# Shaping a nanobody against a Bacteroidota toxin

The nanobody covers a largely helical face of a toxin from Bacteroidota, where a hydrophobic patch lies among histidines and charged side chains. All structures and binding outcomes here come from computation, not experiment.

Target sequence: MAKYRLSNTAKEDLIRIHHYGVQKFGLQQADEYFETFFEYFEVIARRPYSFEAVDFIKKGYRRFVCGSDSIYYKVNEQTVDIMAIVGQQDLKNKL

Starting nanobody: QVQLVESGGGLVQPGRSLRLSCAASGYISDDDFMAWYRQAPGKQRELVASIFGGTIAAYADSVKGRFTISRDNGKNTVYLQMNSLKPEDTAVYYCNVVLKGYWGQGTQVTVSS

Predicted complex (target, then binder):
């Protein structure tokens, strides 16, 4: 089974994205998008080196692009740490 | 399989408080995303408050500062503390485990003088 952990920052990002999604697109679409992130976390955990390294943004980080949001993560020996989920406009302020 | 039971609703006067409870009959992970929704007659269900990982909470703007969502360690229970209640808060309140699609039957909250 693939292993990943969510940082507190990533959890905060997820809950914020879901609240926005409910207001903007409605409950069903927000729930479906939220579920999709967890599918991507599993993909990342199974193939942690398959996605872009972004050391130029922050040392040791990799990025998986998901719609208008990006998942930033680090690879540990046994797990993947999901560090943040940001929209492109938020990148400069978040990292 | 998880079953959710909401309780704590009732008829109260404006400005008063209620505390809603959502008891789960099965295992709920610390990482489960849980939320309170409400639905007034003739309106769509709206998100009121949510909690992720037991400590990270978010609130609708209409309830921010008045409502507090919390989760009880070891009791498998999520709470919604509703202070300074307004007639606009009148609705059936539902709790939900978002990723698992579990819903309770709801508890009625009526705020009227």
């Amino acid at each position: 089974m693939a292993k990943y952990r969510l940082s507190n920052t990533a959890k905060e990002d997820l809950i914020r994205i879901h609240h926005y999604g409910v207001q903007k697109f409605g409950l069903q679409q927000a729930d479906e998008y939220f579920e999709t992130f967890f599918e991507y976390f599993e993909v990342i955990a199974r193939r942690p080196y398959s996605f872009e390294a972004v050391d130029f943004i922050k040392k040791g980080y990799r990025r998986f692009v998901c719609g208008s949001d990006s998942i930033y993560y680090k690879v540990n020996e046994q797990t993947v740490d999901i560090m943040a989920i940001v929209g492109q406009q938020d990148l400069k302020n978040k990292l | 399989q998880v079953q959710l039971v909401e309780s704590g609703g009732g008829l109260v006067q404006p400005g008063r408080s209620l505390r809603l409870s959502c008891a789960a009959s099965g295992y709920i992970s610390d990482d489960d995303f849980m939320a309170w929704y409400r639905q007034a007659p003739g309106k769509q269900r709206e998100l009121v408050a949510s909690i992720f990982g037991g400590t990270i909470a978010a609130y609708a703007d209409s309830v921010k500062g008045r409502f507090t969502i919390s989760r009880d360690n070891g009791k498998n229970t999520v709470y919604l503390q509703m202070n300074s209640l307004k007639p606009e808060d009148t609705a059936v309140y539902y709790c939900n485990v978002v990723l698992k699609g579990y819903w309770g039957q709801g508890t009625q909250v009526t705020v009227s003088s």

Residues are numbered sequentially along each chain, not by an antibody scheme. The target's patch includes Leu14, Ile15, Phe34 and Phe38, bordered by Lys11, His18 and His19. All three binder CDR loops reach this face. From the binder's framework, Leu47 meets target His19 and Val22, while Tyr37 and Trp103 meet target Leu27.

Each step changes the binder, starting from the best design so far, called the baseline.

## 1. F33I and A58L

In CDR1, Phe33 rests against target Ile15, His18 and Phe34. In CDR2, Ala58 touches target Ile15 and His19. It seems from the prediction that this variant binds much more strongly than the starting design.

Ile33 keeps target Ile15 and Phe34, while Leu58 adds target Arg16 to alanine's contacts. The longer leucine may cover the helix better, though the two changes cannot be separated. Both enter the baseline.

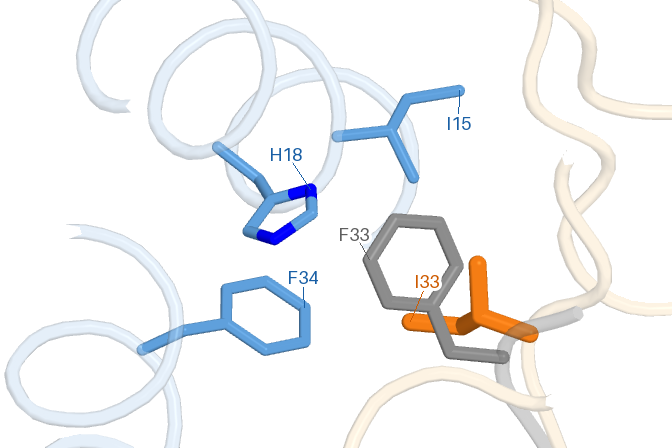
F33I beside target Ile15, His18 and Phe34, with the old side chain gray, the new one orange and target residues blue. These views use one predicted model apiece and draw its polar contacts as dashes; the text counts only contacts that most of the models share.

## 2. F52A, Y59F and V98N

In CDR2, Phe52 contacts target Leu6, Lys11, Leu14 and Ile15, and Tyr59 grazes target His19. Val98 in CDR3 meets target His18 and Phe34. For this trio, predicted binding is about steady, so the baseline stays.

Ala52 retains only target Lys11, Phe59 still grazes His19, and Asn98 shifts to target Phe38. New CDR1 contacts, including a salt bridge from binder Asp30 to target Lys11, may offset the lost packing.

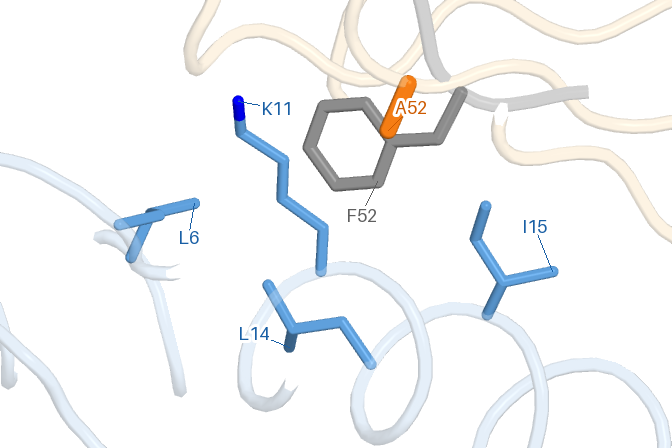
F52A with target Leu6, Lys11, Leu14 and Ile15.

## 3. S50M, I56Y and A57G

These changes all fall in CDR2. Ser50 touches target Ile15 and hydrogen-bonds to His19, Ile56 lies along target Asn8, Lys11 and Glu12, and Ala57 brushes target Ile15. In a word, the prediction is worse, and by a wide margin.

The variant cannot be placed reliably on the target. Larger side chains at 50 and 56 may crowd the helix.

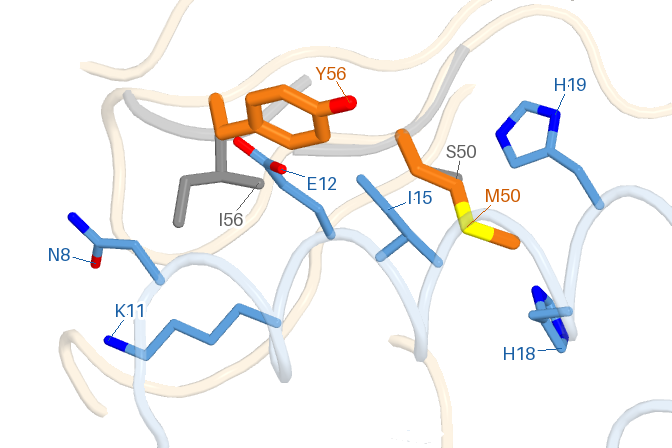
I56Y and S50M laid onto the baseline pose, near target Asn8, Lys11, Glu12, Ile15 and His19.

## 4. I33F, G54E and L58S

Ile33 touches target Ile15 and Phe34, Leu58 covers target Ile15, Arg16 and His19, and Gly54 in CDR2 has no lasting contact. The modelled variant seems to bind much less strongly than the baseline.

Phe33 regains target His18. Ser58 hydrogen-bonds to target His19 but loses Arg16, and binder Ser50 loses its own bond to His19. Giving up leucine's nonpolar surface is one plausible cost.

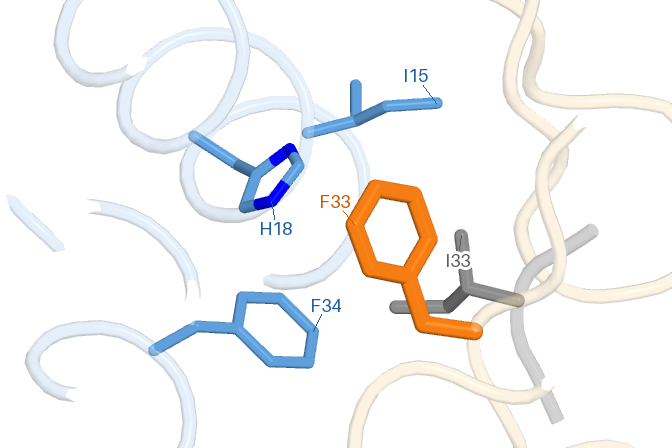
I33F with target Ile15, His18 and Phe34.

## 5. G54E

Gly54, which has no steady partner on the target, now changes alone. For G54E, computed binding is essentially level, and the baseline is kept.

Glu54 finds no partner either. This suggests that the loss in step 4 comes from position 33, position 58 or both.

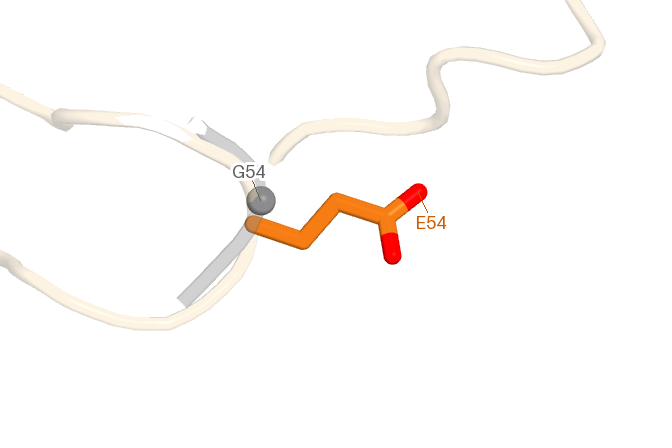
G54E, with no target residue close enough to draw.

## 6. I56F and L58S

Ile56 sits against target Asn8, Lys11 and Glu12, and Leu58 against target Ile15, Arg16 and His19. Summed up briefly, the predicted result is far worse.

Phe56 keeps the same neighbours. Ser58 again loses target Arg16 and hydrogen-bonds to His19 in place of binder Ser50. The repeated pattern casts suspicion on L58S, although the ring at 56 may also contribute.

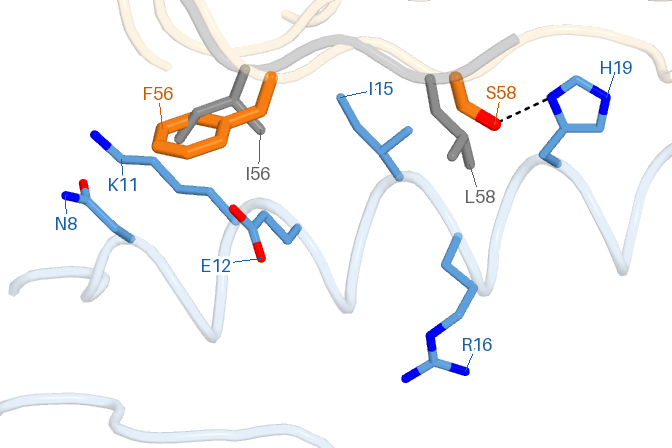
I56F and L58S with target Asn8, Lys11, Glu12, Ile15, Arg16 and His19.

## 7. M34V, G54E and Y59N

Binder Met34 in CDR1 and Gly54 make no steady target contact, and Tyr59 only skims target His19. It seems that this variant binds more strongly than the baseline in the model.

Val34 and Glu54 likewise lack partners, and Asn59 still skims His19, so the contacts do not explain the gain. Since G54E alone is neutral, one or both of the others probably matter. All three are carried forward.

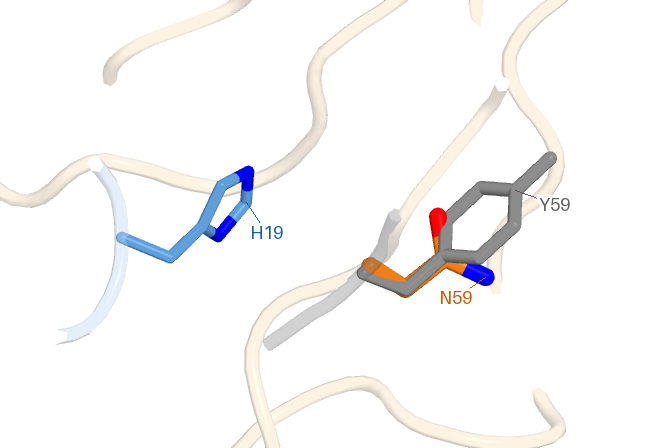
Y59N beside target His19.

## 8. I56D

Ile56 leans on target Asn8, Lys11 and Glu12. For I56D, predicted binding is much lower.

No dependable bound arrangement emerges. This single change suggests that the site, despite its polar residues, prefers a nonpolar partner. Lysine and glutamate have hydrocarbon stems that isoleucine can cover, whereas aspartate is costly to bury and may repel target Glu12.

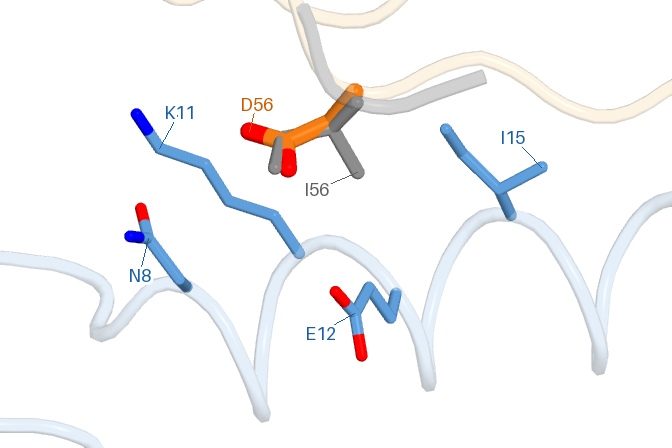
I56D with target Asn8, Lys11, Glu12 and Ile15.

## 9. S50G, V98P and L99F

Ser50 touches target Ile15 and hydrogen-bonds to His19. In CDR3, Val98 meets target His18 and Phe34, and Leu99 meets target Asp31, Phe34 and Glu35. The short verdict from the prediction is much worse.

The binder's position becomes uncertain. Glycine loosens a backbone and proline restricts it, so altered loop shapes are a possible cause.

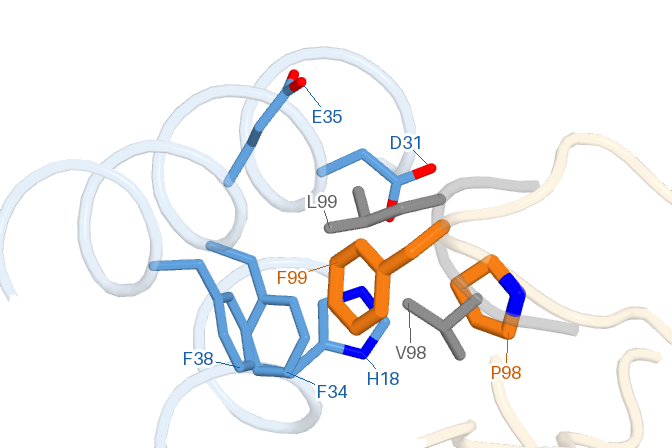
L99F and V98P laid onto the baseline pose, near target His18, Asp31, Phe34, Glu35 and Phe38.

## 10. S50R, F52S and L58G

Ser50, Phe52 and Leu58 all touch target Ile15, and between them span target Leu6 to His19. This variant is predicted to bind far less strongly than the baseline.

The model settles on no trustworthy complex. Removing two hydrophobic side chains while adding a long, charged one probably spoils the cover over target Ile15.

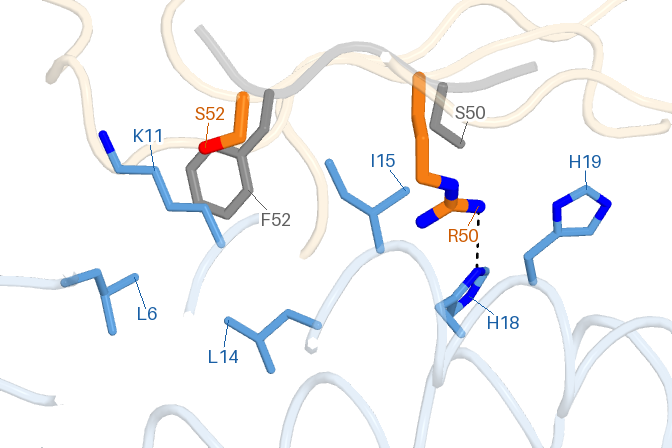
S50R and F52S with target Leu6, Lys11, Leu14, Ile15, His18 and His19.

## 11. S50T and I56Y

Ser50 sits at target Ile15 and His19, and Ile56 at target Asn8, Lys11 and Glu12. For this pair, modelled binding drops sharply.

Thr50 keeps serine's contacts, including the hydrogen bond. Tyr56 hydrogen-bonds to target Asn8 but leaves Glu12, the backbone of binder Leu58 bonds to target His19, and binder Ile33 loses target Ile15. The added hydrogen bonds apparently fail to repay the disturbed packing.

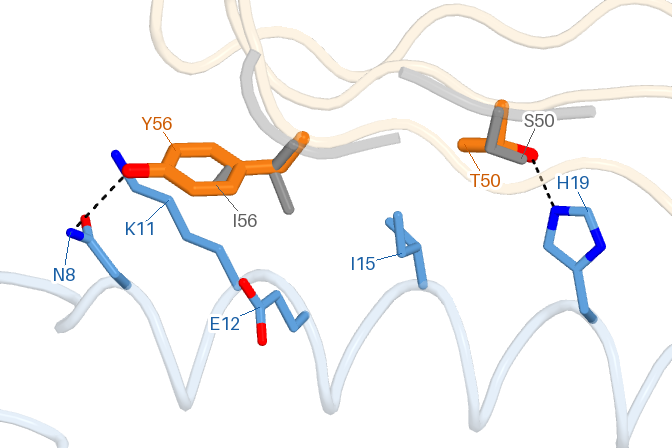
I56Y and S50T with target Asn8, Lys11, Glu12, Ile15 and His19.

## 12. S50Y, I56N and L99Y

Ser50 and Ile56 lie along the target helix from Asn8 to His19, while Leu99 touches target Asp31, Phe34 and Glu35. Put simply, the computed outcome is far worse.

There is no reliable placement from which to read contacts. Tyrosine may be too large at 50, and asparagine too polar at 56.

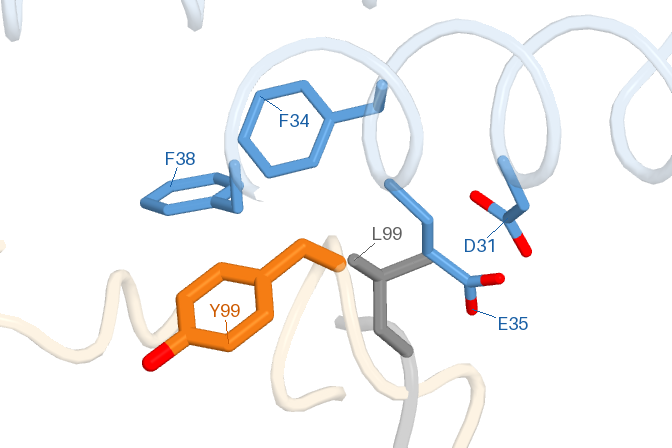
L99Y with target Asp31, Phe34, Glu35 and Phe38.

## 13. I56F, L58S and V98I

Ile56 contacts target Asn8, Lys11 and Glu12, Leu58 contacts target Ile15, Arg16 and His19, and Val98 contacts target His18 and Phe34. The computed variant appears to bind much more weakly than the baseline.

Its bound orientation is unresolved. The first two changes already fare poorly together in step 6, and a slightly larger residue at 98 does not rescue them.

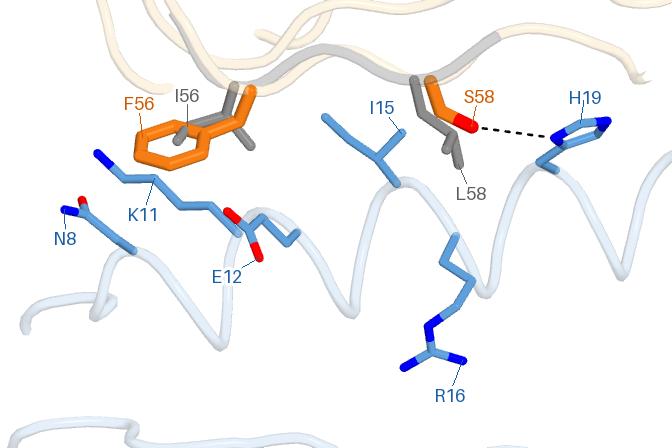
I56F and L58S near target Asn8, Lys11, Glu12, Ile15, Arg16 and His19.

## 14. F52M and L58S

Phe52 rests on target Leu6, Lys11, Leu14 and Ile15, and Leu58 on target Ile15, Arg16 and His19. For these changes, expected binding is much lower.

Met52 trades target Leu6 for Phe34. Ser58 makes only a hydrogen bond to target His19, which binder Ser50 loses. Every variant containing L58S fares badly, pointing to lost leucine packing, though that change is never tested alone.

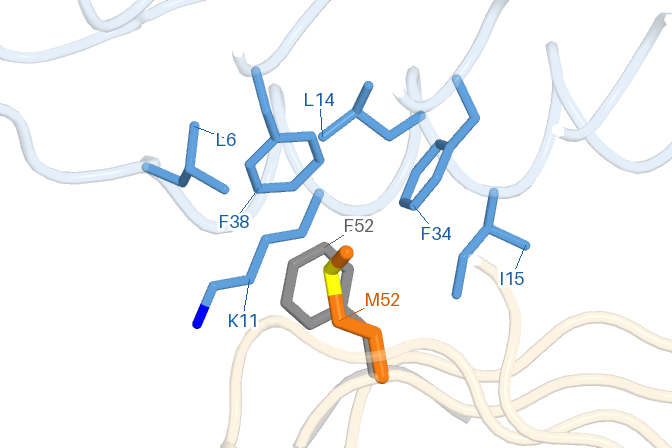
F52M with target Leu6, Lys11, Leu14, Ile15, Phe34 and Phe38.

## 15. I33P, S50N and L99F

Ile33 bridges target Ile15 and Phe34, Ser50 meets target Ile15 and His19, and Leu99 meets target Asp31, Phe34 and Glu35. In two words, the prediction is much worse.

Asn50 hydrogen-bonds to target His18 and His19, and Phe99 exchanges target Asp31 for Phe38. However, Pro33 loses target Ile15 and binder Leu58 loses target Arg16. As in step 11, poorer packing may outweigh extra hydrogen bonds.

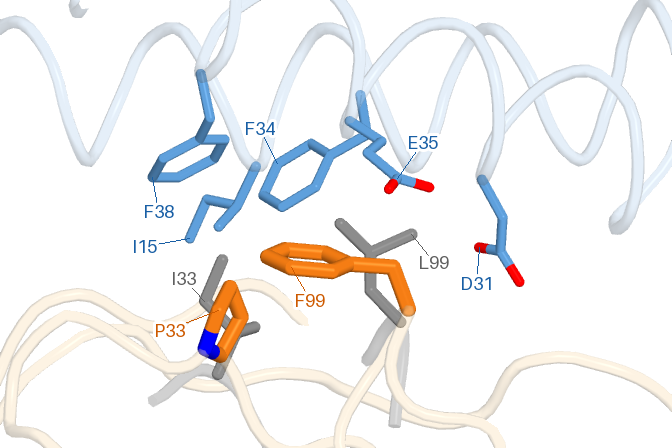
L99F and I33P with target Ile15, Asp31, Phe34, Glu35 and Phe38.

## 16. F52Y, N59L and L99M

Phe52 touches target Leu6, Lys11, Leu14 and Ile15, Asn59 brushes target His19, and Leu99 touches target Asp31, Phe34 and Glu35. It seems from the model that this variant binds less strongly than the baseline.

Tyr52 loses target Leu6, Leu59 stays marginal, and Met99 swaps target Asp31 for Phe38. Tyrosine's hydroxyl may suit the nonpolar patch poorly, but the other changes could share the blame.

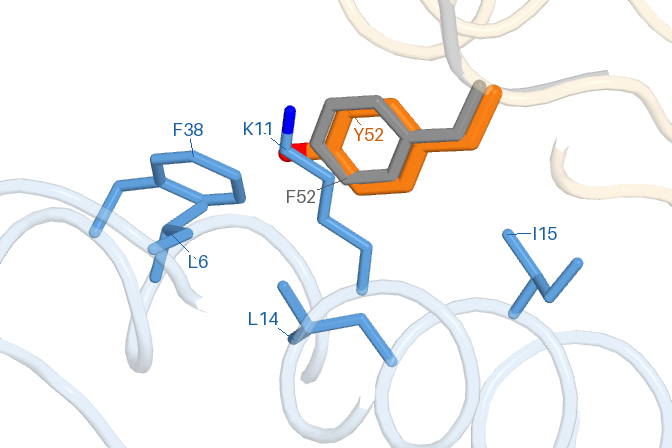
F52Y with target Leu6, Lys11, Leu14, Ile15 and Phe38.

## 17. S50A and I56T

Ser50 touches target Ile15 and hydrogen-bonds to His19, while Ile56 covers target Asn8, Lys11 and Glu12. For this pair, predicted binding is far lower.

No convincing complex results. Alanine removes a hydroxyl at 50 and threonine introduces one at 56. The latter would fit the dislike of polarity suggested by step 8, although either change may matter.

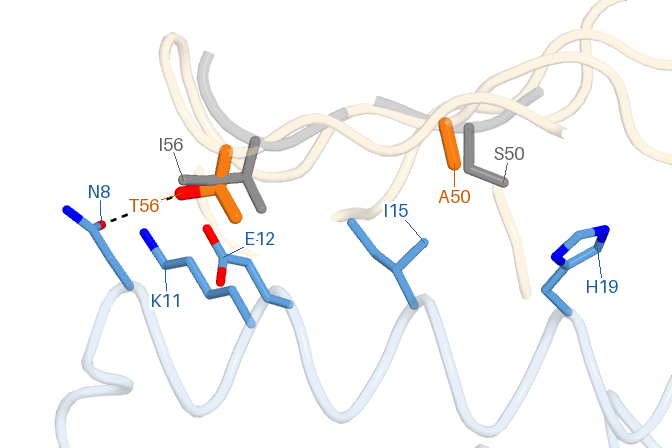
I56T and S50A with target Asn8, Lys11, Glu12, Ile15 and His19.

## 18. F52I

The ring of Phe52 lies against target Leu6, Lys11, Leu14 and Ile15. If I had to sum up the prediction for F52I in a word, it would be better.

Ile52 keeps all of these except Leu6. The binder's Asp31 now contacts target Leu6 and Phe38 and forms a salt bridge with target Lys11, so the smaller side chain may let CDR1 approach, as alanine seems to in step 2. Binder Ser50 loses its hydrogen bond to target His19, and Leu99 leaves the target's Asp31. The change is kept.

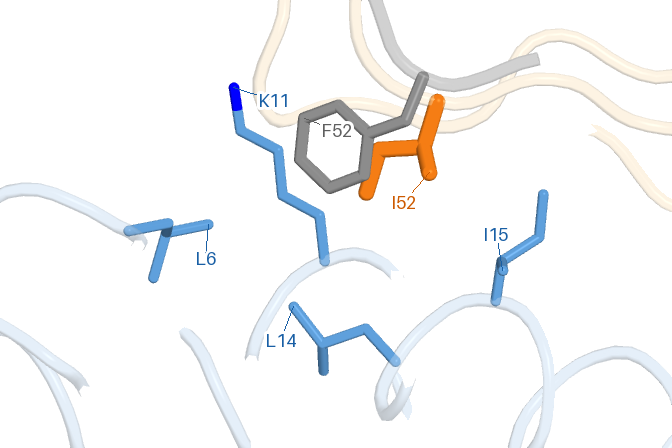
F52I with target Leu6, Lys11, Leu14 and Ile15.

## What this target wants from a binder

The best design comes from step 18 and carries F33I, M34V, F52I, G54E, A58L and Y59N. It is predicted to bind far more strongly than the starting nanobody.

Final sequence: QVQLVESGGGLVQPGRSLRLSCAASGYISDDDIVAWYRQAPGKQRELVASIIGETIALNADSVKGRFTISRDNGKNTVYLQMNSLKPEDTAVYYCNVVLKGYWGQGTQVTVSS

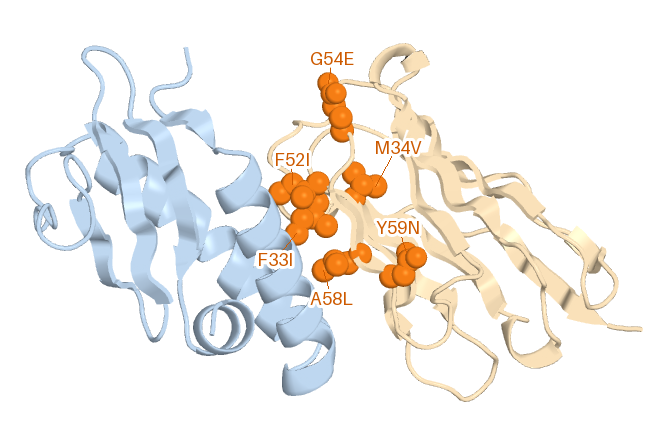
The final complex, with the target pale blue, the binder pale orange and side chains that differ from the start as orange spheres.

The predictions favor branched, nonpolar side chains along the target's helices. Binder Ile33, Ile52 and Leu58 surround target Ile15, while Ile56 covers target Asn8, Lys11 and Glu12. Single changes give the clearest evidence: isoleucine beats phenylalanine at 52 and far outperforms aspartate at 56.

Around this core, the favored design keeps a small Ser50, whose hydrogen bond appears dispensable, and pairs binder Asp31 with target Lys11. Val98 and Leu99 cover target Phe34, and the untested framework residues Tyr37, Leu47 and Trp103 keep their hydrophobic contacts. Position 54 accepts glycine or glutamate.

The predictions argue against polar or aromatic residues at 56, serine or glycine at 58, and replacing Ser50, though most of this evidence comes from combined changes. They also discourage trading nonpolar packing for extra hydrogen bonds.